# Recognition of peptide deformylase by a minibinder

A site that mixes exposed backbone, greasy side chains and charges poses a problem: a binder must cover the nonpolar surface without stranding polar groups that water had satisfied. The target here was peptide deformylase from Entomospira, an enzyme that removes the formyl group from newly made proteins. All structures and binding effects below were computed, and none was measured.

Target sequence: MHIYRYENPSELETLHRPCVAVGDDEEVSLDALNAMFALMHQHNGIGLAAPQVGISQRFFIIEIDKGTPYVFINPEIVETSPQMVTSEEGCLSLPGLYAEVPRYREITVQAEGRDRKRFQLKATGLMAMCIQHEYDHLNGVLHVDKVADSVLKNQLLERYLRKQKSAHRRGR

Starting binder sequence: NEIVEKIKKMAGEDVEENADEFAELLEELAKQLSKEEFAEEVKEILKEAESKEAIVIIFAVALKAMGDDEELMEYLDPPMPKM

In silico complex, binder last:
Amino acid sequence: MHIYRYENPSELETLHRPCVAVGDDEEVSLDALNAMFALMHQHNGIGLAAPQVGISQRFFIIEIDKGTPYVFINPEIVETSPQMVTSEEGCLSLPGLYAEVPRYREITVQAEGRDRKRFQLKATGLMAMCIQHEYDHLNGVLHVDKVADSVLKNQLLERYLRKQKSAHRRGR
Amino acid sequence: NEIVEKIKKMAGEDVEENADEFAELLEELAKQLSKEEFAEEVKEILKEAESKEAIVIIFAVALKAMGDDEELMEYLDPPMPKM
């Protein structure tokens, strides 16, 4: 298992693909979830979505505080605040690309946990930003896709791609 | 400096409910200092940070204040959590 990268054309195709719901009779593998948490922690991540590891299903994981893991299966954002904030975000699929993204200040999400039981969570702060970021991945949307200024978006992507080419020439 | 001491105290606490005030104080400090001086204070403030929310807010303000200076951002080397 590895994290899919924006600069890899086949992996980018997967990252832009809308994910399908986890069916009632489908299982989300414990081994896959454990590997995702380990991989996320290895890269100093706080959230990781299934498409980022090549699984085009609607689930993601979050662990902001050590020892408090969350699994969100078939998530739905059912309520959003009228207030928006600017969120400074990095993405594990575009390491080193930080973007300002408009996000709802507060959200209410309904999802299933690992046990496939439904739960509801009202989120603010970093949790709210992280849920919205991972939720977008399930719709094939990257944080850079939400940069409103197209000139800035292109500059961020050109810088990122240039840095990745330089890293490959230096022996990775 | 009274503002620096308040920022360090808040960074060592749960900033979730006071995130807006914490960001405003950091932005005010950034306006009072040169980029280099602010970078040094950010390094010291990061040592006090005990939550990932605090680190994200500190990093967001640092990017706004000095993000065009790649050498200064590399000097900071902040442990930014990724999504």
């Amino acid at each position: 298992m590895h994290i899919y990268r924006y600069e890899n054309p086949s992996e980018l195709e997967t990252l832009h693909r809308p994910c399908v719901a986890v069916g009632d009779d489908e299982e989300v593998s414990l081994d896959a979830l454990n590997a995702m948490f380990a991989l996320m922690h290895q890269h100093n991540g706080i959230g990781l979505a299934a498409p980022q590891v090549g699984i085009s299903q609607r689930f993601f994981i979050i662990e902001i505080d050590k020892g408090t893991p969350y699994v969100f299966i078939n998530p739905e954002i059912v309520e959003t605040s009228p207030q928006m904030v600017t969120s400074e975000e990095g993405c594990l699929s575009l390491p080193g690309l930080y973007a300002e993204v408009p996000r709802y200040r507060e959200i209410t999400v309904q999802a299933e946990g690992r046990d496939r039981k439904r739960f509801q969570l009202k989120a603010t702060g970093l949790m709210a930003m992280c849920i919205q970021h991972e939720y977008d991945h399930l719709n094939g949307v990257l944080h850079v896709d939400k940069v409103a200024d197209s000139v800035l978006k292109n500059q961020l992507l050109e810088r990122y791609l240039r840095k990745q080419k330089s890293a490959h020439r230096r022996g990775r | 400096n009274e503002i620096v001491e308040k920022i360090k105290k808040m960074a060592g606490e749960d900033v979730e409910e006071n995130a807006d005030e914490f960001a405003e104080l950091l932005e005010e400090l950034a306006k009072q200092l040169s980029k280099e001086e602010f970078a040094e204070e950010v390094k010291e403030i990061l040592k006090e940070a005990e939550s990932k929310e605090a680190i994200v807010i500190i990093f967001a303000v640092a990017l706004k204040a000095m993000g065009d200076d790649e050498e200064l951002m590399e000097y900071l080397d902040p442990p930014m959590p990724k999504m």

The 83-residue binder laid helix 4 against target I46, I64, E88, Y98 and L126. Its C-terminal tail formed backbone hydrogen bonds with the target's loops and placed M83 among target I46, E89, M129, C130 and H133. Each variant was made from the incumbent, the best design so far, and compared with it. All edits refer to the binder.

## The rim and the tail

The first variant was E53N/E70L. Binder E53 had grazed target G125 and L126, and E70 had formed a salt bridge with target R159. The pair was a likely setback. No reliable bound structure emerged. Leucine cannot form that salt bridge, but the cost could not be assigned to either edit.

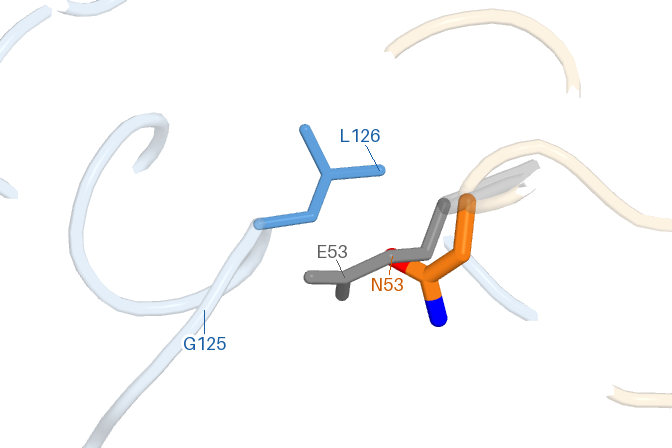
E53N near target G125 and L126, with the old side chain gray, the new one orange and target residues blue. Only one of the repeated predictions is pictured each time, with dashes for its possible hydrogen bonds; the description keeps to bonds found in a majority of the models.

P81I replaced a tail proline that had rested on target I46. With it, the binder's predicted hold loosened. The binding mode became uncertain, perhaps because the proline ring had held the tail in a shape suited to backbone pairing.

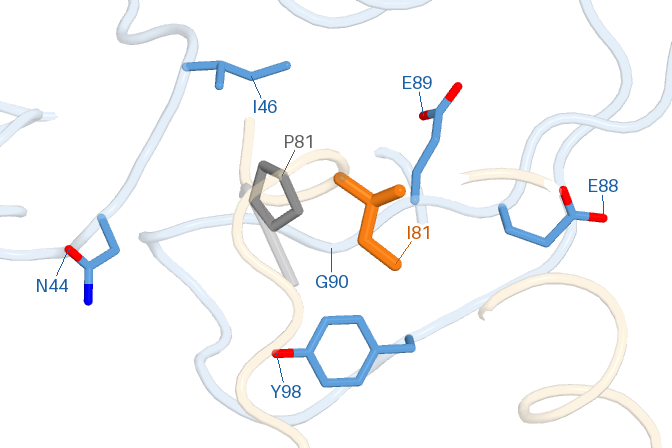
P81I with target N44, I46, E88, E89, G90 and Y98.

In E16S/Q32E, the old E16 had hydrogen-bonded to target T124, while Q32 had made no lasting contact. With both edits, the complex was expected to be more stable. Neither new residue touched the target steadily; binder M80 gained contact with target E88, and F59 lost target Y98. These shifts did not explain the gain, but the variant became the incumbent.

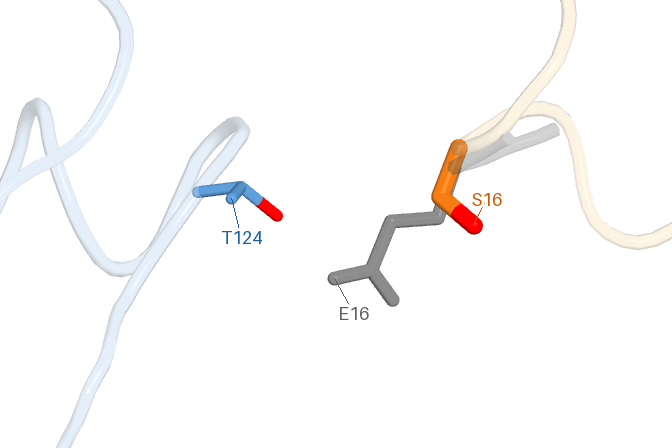
E16S near target T124.

## The connecting loop and the two contact regions

G67F altered the loop after helix 4, where glycine had only brushed target R159. Judged against the incumbent, it conferred greatly diminished predicted binding. The binder could not be placed with confidence. Glycine allows backbone angles that other residues resist, so phenylalanine may have strained the turn or crowded it.

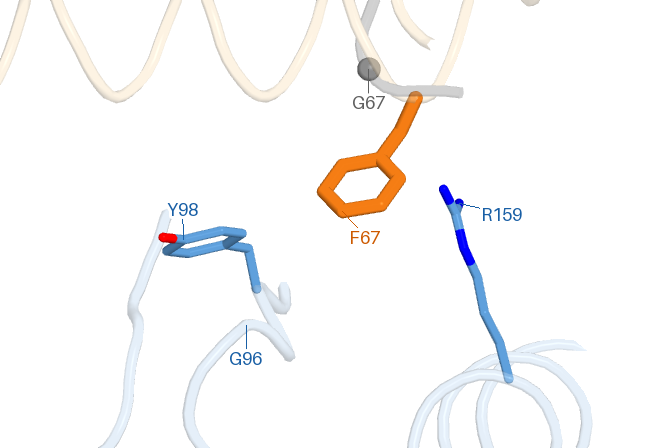
G67F, overlaid on the earlier pose, with target G96, Y98 and R159.

K52L/L76I changed a lysine that had lain against target I46 and I64 and hydrogen-bonded to the I64 backbone, along with a leucine that had no steady target contact. The pair seemed to hurt modelled binding badly. No dependable complex resulted. Lysine offers a nonpolar stem and a polar tip, and leucine can imitate only the stem, though L76I may have contributed.

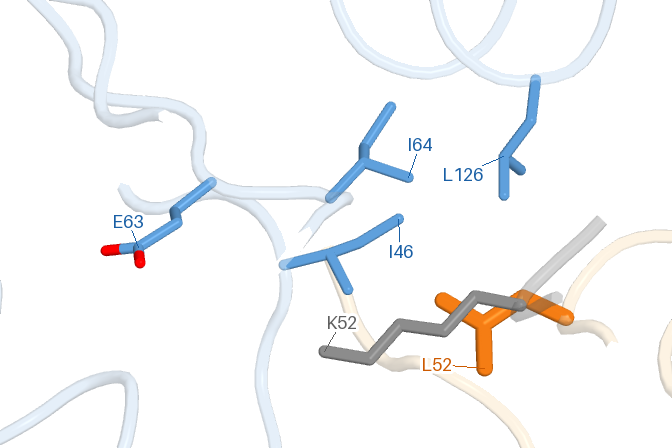
K52L with target I46, E63, I64 and L126.

E53L/E70N/K82E touched three contacts. In this incumbent, E53 had packed against target L126 and E70 had paired with target K163. K82 had touched target L92 and made backbone-to-backbone hydrogen bonds with target N44 and I46. For this variant, predicted affinity declined steeply. Its placement was unresolved, and the effects of the three charge changes could not be separated.

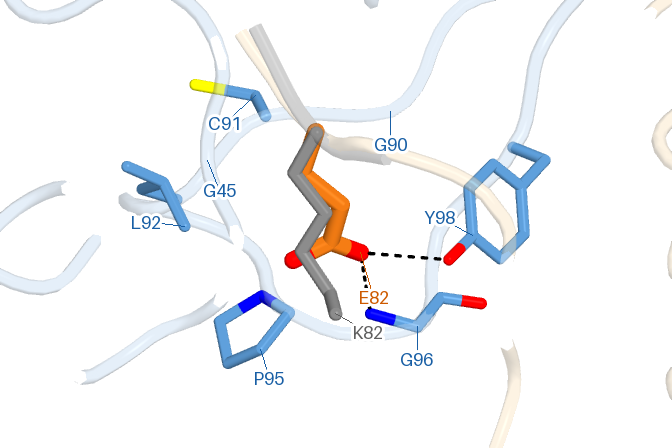
K82E with target G45, G90, C91, L92 and Y98.

M80A shortened a methionine that had packed against target E88 and Y98 while its backbone bonded to target N44. It was likely a major setback. No convincing bound arrangement remained. Alanine keeps the same backbone groups, so the missing side chain had probably filled space and steadied the tail.

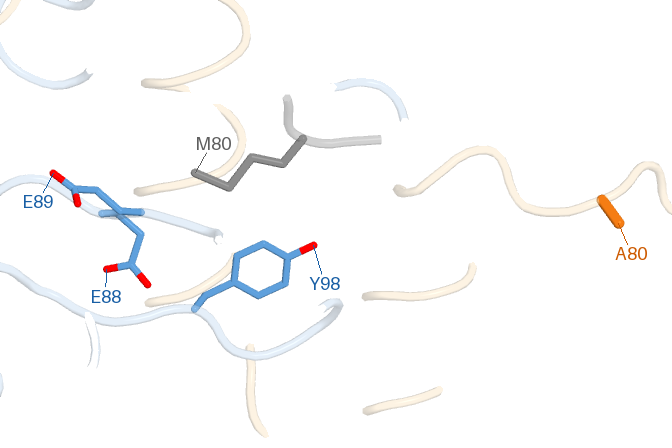
M80A, overlaid on the earlier pose, with target E88, E89 and Y98.

E70I removed the carboxylate that had paired with target K163. The modelled hold loosened. Binder I70 leaned on target R159 and F59 regained target Y98, but A60 lost target E88 and L63 lost target Y98. Nonpolar contact apparently did not replace an acid beside this basic patch.

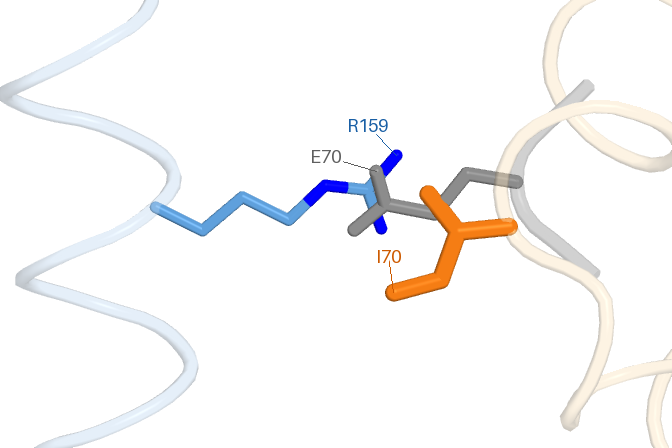
E70I beside target R159, with the old binder overlaid on the new pose.

K52R/P81V changed the lysine on target I46 and I64 and the proline, which by then only skimmed target N44 and I46. The resulting complex was predicted to be far less stable. Its geometry could not be established. Arginine keeps the charge with a bulkier tip, and valine lacks proline's ring; either difference could have mattered.

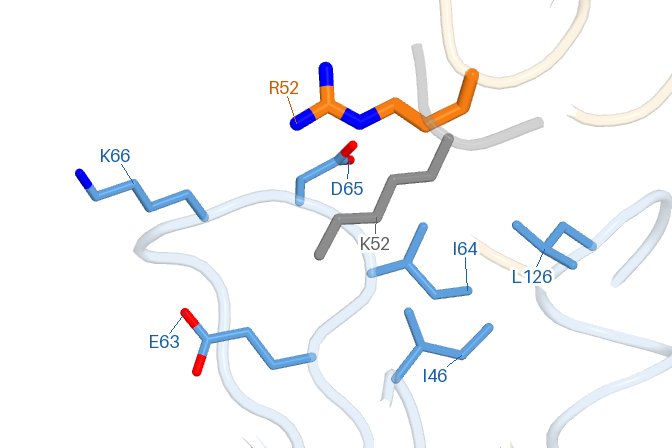
K52R with target I46, E63, I64, D65, K66 and L126.

## Helices 4 and 5 around target N44, E88 and Y98

P78D replaced a proline in helix 5 that had no steady target contact. Against the incumbent, it conferred greatly improved predicted binding. The D78 backbone bonded to target N44, binder D77 hydrogen-bonded to target Y98, and F59 packed against target E88 and Y98. Binder L63 lost Y98, and M80 lost E88. Removing the ring probably let the backbone settle against the target, since the new carboxylate had no evident partner. This variant became the incumbent.

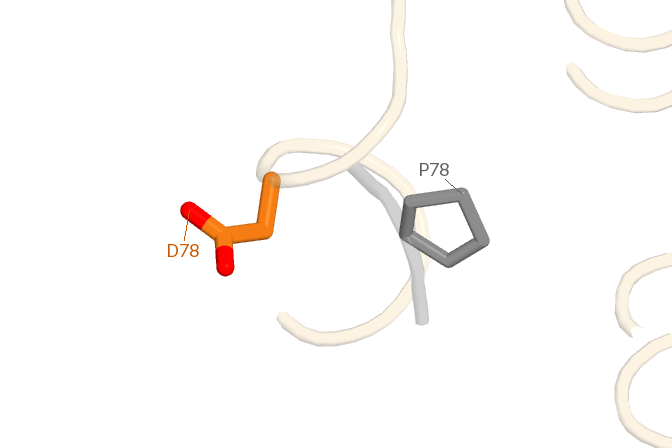
P78D, with the old binder overlaid on the new pose and no target residue near enough to draw.

In I58V/L63R, I58 had made no lasting target contact and L63 had rested on target E88. The pair seemed to hurt predicted binding. R63 formed a salt bridge with target E88, bonded to the target Y98 backbone and packed against both residues. However, the binder lost the hydrogen bonds from K52 to target I64 and from D77 to target Y98, as well as F59's contact with E88. An attractive new ion pair did not ensure a net gain.

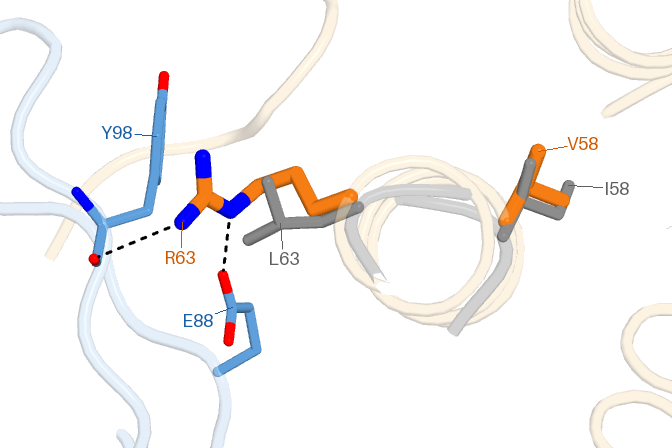
L63R and I58V with target E88 and Y98.

V56I/P79Q changed a valine that had touched target L126 and a proline whose backbone had bonded to target N44. Computed affinity held roughly steady. Both interactions persisted, although binder L63 lost target E88. The positions appeared tolerant, and the incumbent stayed.

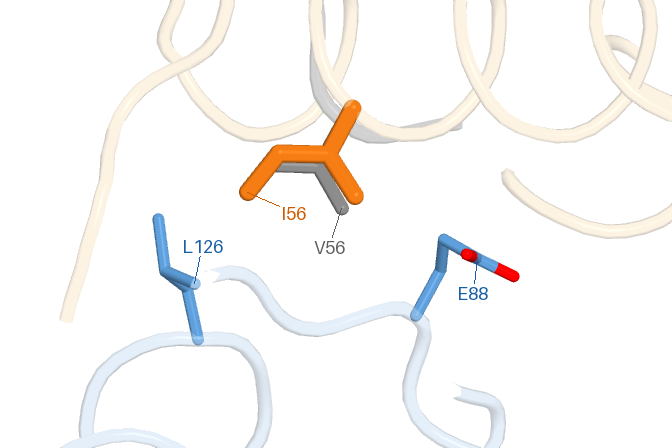
V56I with target E88 and L126.

E17D/L63R/P79Y combined edits at E17, which had no steady target contact, L63, on target E88, and P79, bonded through its backbone to target N44. The set was a likely improvement. R63 again engaged target E88 and Y98, this time with the K52 and D77 hydrogen bonds intact. Y79 kept the backbone bond, and binder M80 regained target E88. Arginine's value may have depended on its neighbours, though no edit was isolated. All three were carried forward.

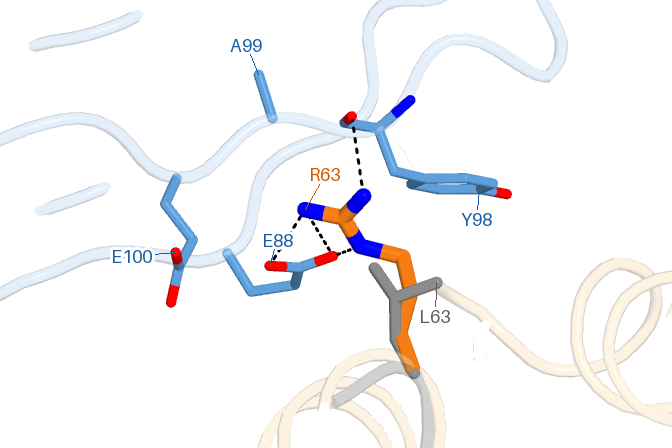
L63R with target E88, Y98, A99 and E100.

A60V enlarged an alanine that had sat against target E88. The predicted hold loosened. V60 still touched E88, but R63 no longer packed on it, and K52 lost its bond to target I64. The branched side chain probably nudged helix 4 out of place.

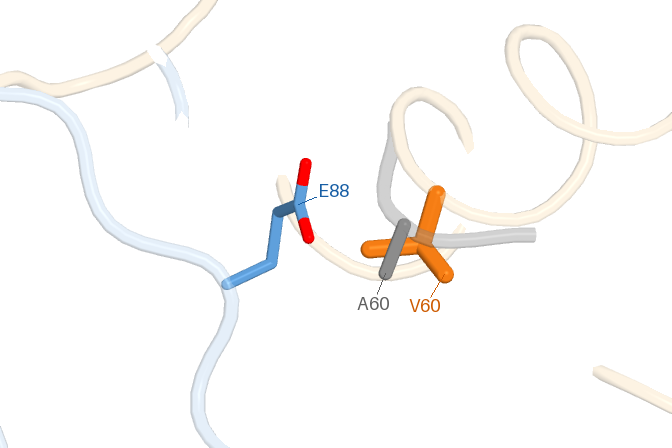
A60V against target E88.

## Helix 5 and the entry to the pocket

In E70W/D77I/K82S, E70 had only glanced off target R159, D77 had packed on and hydrogen-bonded to target Y98, and K82 had held target N44, I46 and L92. The edited complex was expected to be much less stable. W70 found no steady partner, and I77 kept only the packing. S82 preserved the backbone pairing and bonded to target Y98, but binder D78 lost target N44 and K52 switched from I64 to N44. New contacts evidently failed to offset this rearrangement.

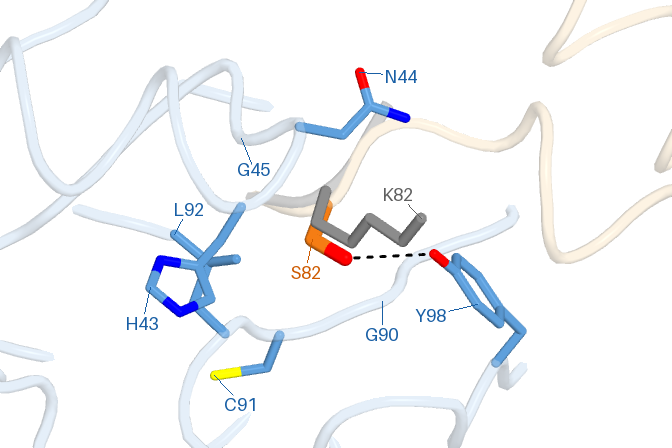
K82S with target N44, G90, C91, L92 and Y98.

F59Y/D77N/K82D changed the phenylalanine on target E88 and Y98, the aspartate bonded to Y98, and the same tail lysine. Relative to the incumbent, it conferred diminished predicted binding. Y59 kept its packing, N77 bonded to Y98 through backbone, and D82 retained the backbone pairing while adding a bond to Y98. Again K52 switched to target N44, D78 lost N44, and R63 stopped packing on Y98. The shared pattern suggested a common disturbance from editing position 77 or 82.

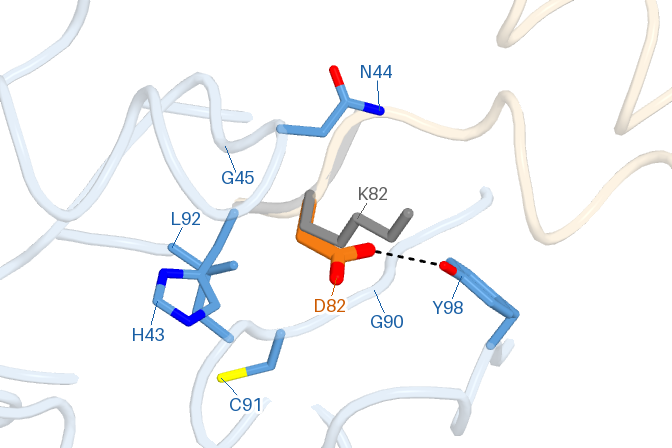
K82D with target N44, G90, C91, L92 and Y98.

## The assembled interface

The best design carried E16S/E17D/Q32E/L63R/P78D/P79Y. It was predicted to bind far better than the start, through a confidently modelled interface.

Final binder sequence: NEIVEKIKKMAGEDVSDNADEFAELLEELAKELSKEEFAEEVKEILKEAESKEAIVIIFAVARKAMGDDEELMEYLDDYMPKM

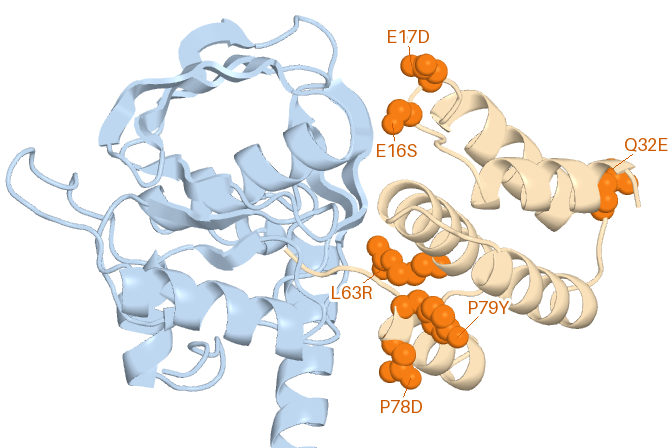
The final complex, with the target pale blue, the binder pale orange and side chains that differ from the start as orange spheres.

The predictions favored a tail paired by its backbone with target N44, I46, G90 and L92. It needed a long nonpolar side chain at binder position 80 and did best with proline at 81. M83 filled the pocket but was never varied. Just before the tail, aspartate was strongly preferred to proline at 78, while 79 accepted varied side chains.

Along helix 4, the favored pattern was lysine at 52 against target I46 and I64, a modest nonpolar residue at 56 against target L126, and a small one at 60. Binder F59, R63 and D77 gathered around target E88 and Y98, with arginine favored only in one combination. The predictions argued against bulk at 60 or 67, removing the acid at 70, and combinations that altered K52, D77 or K82, even when these added contacts.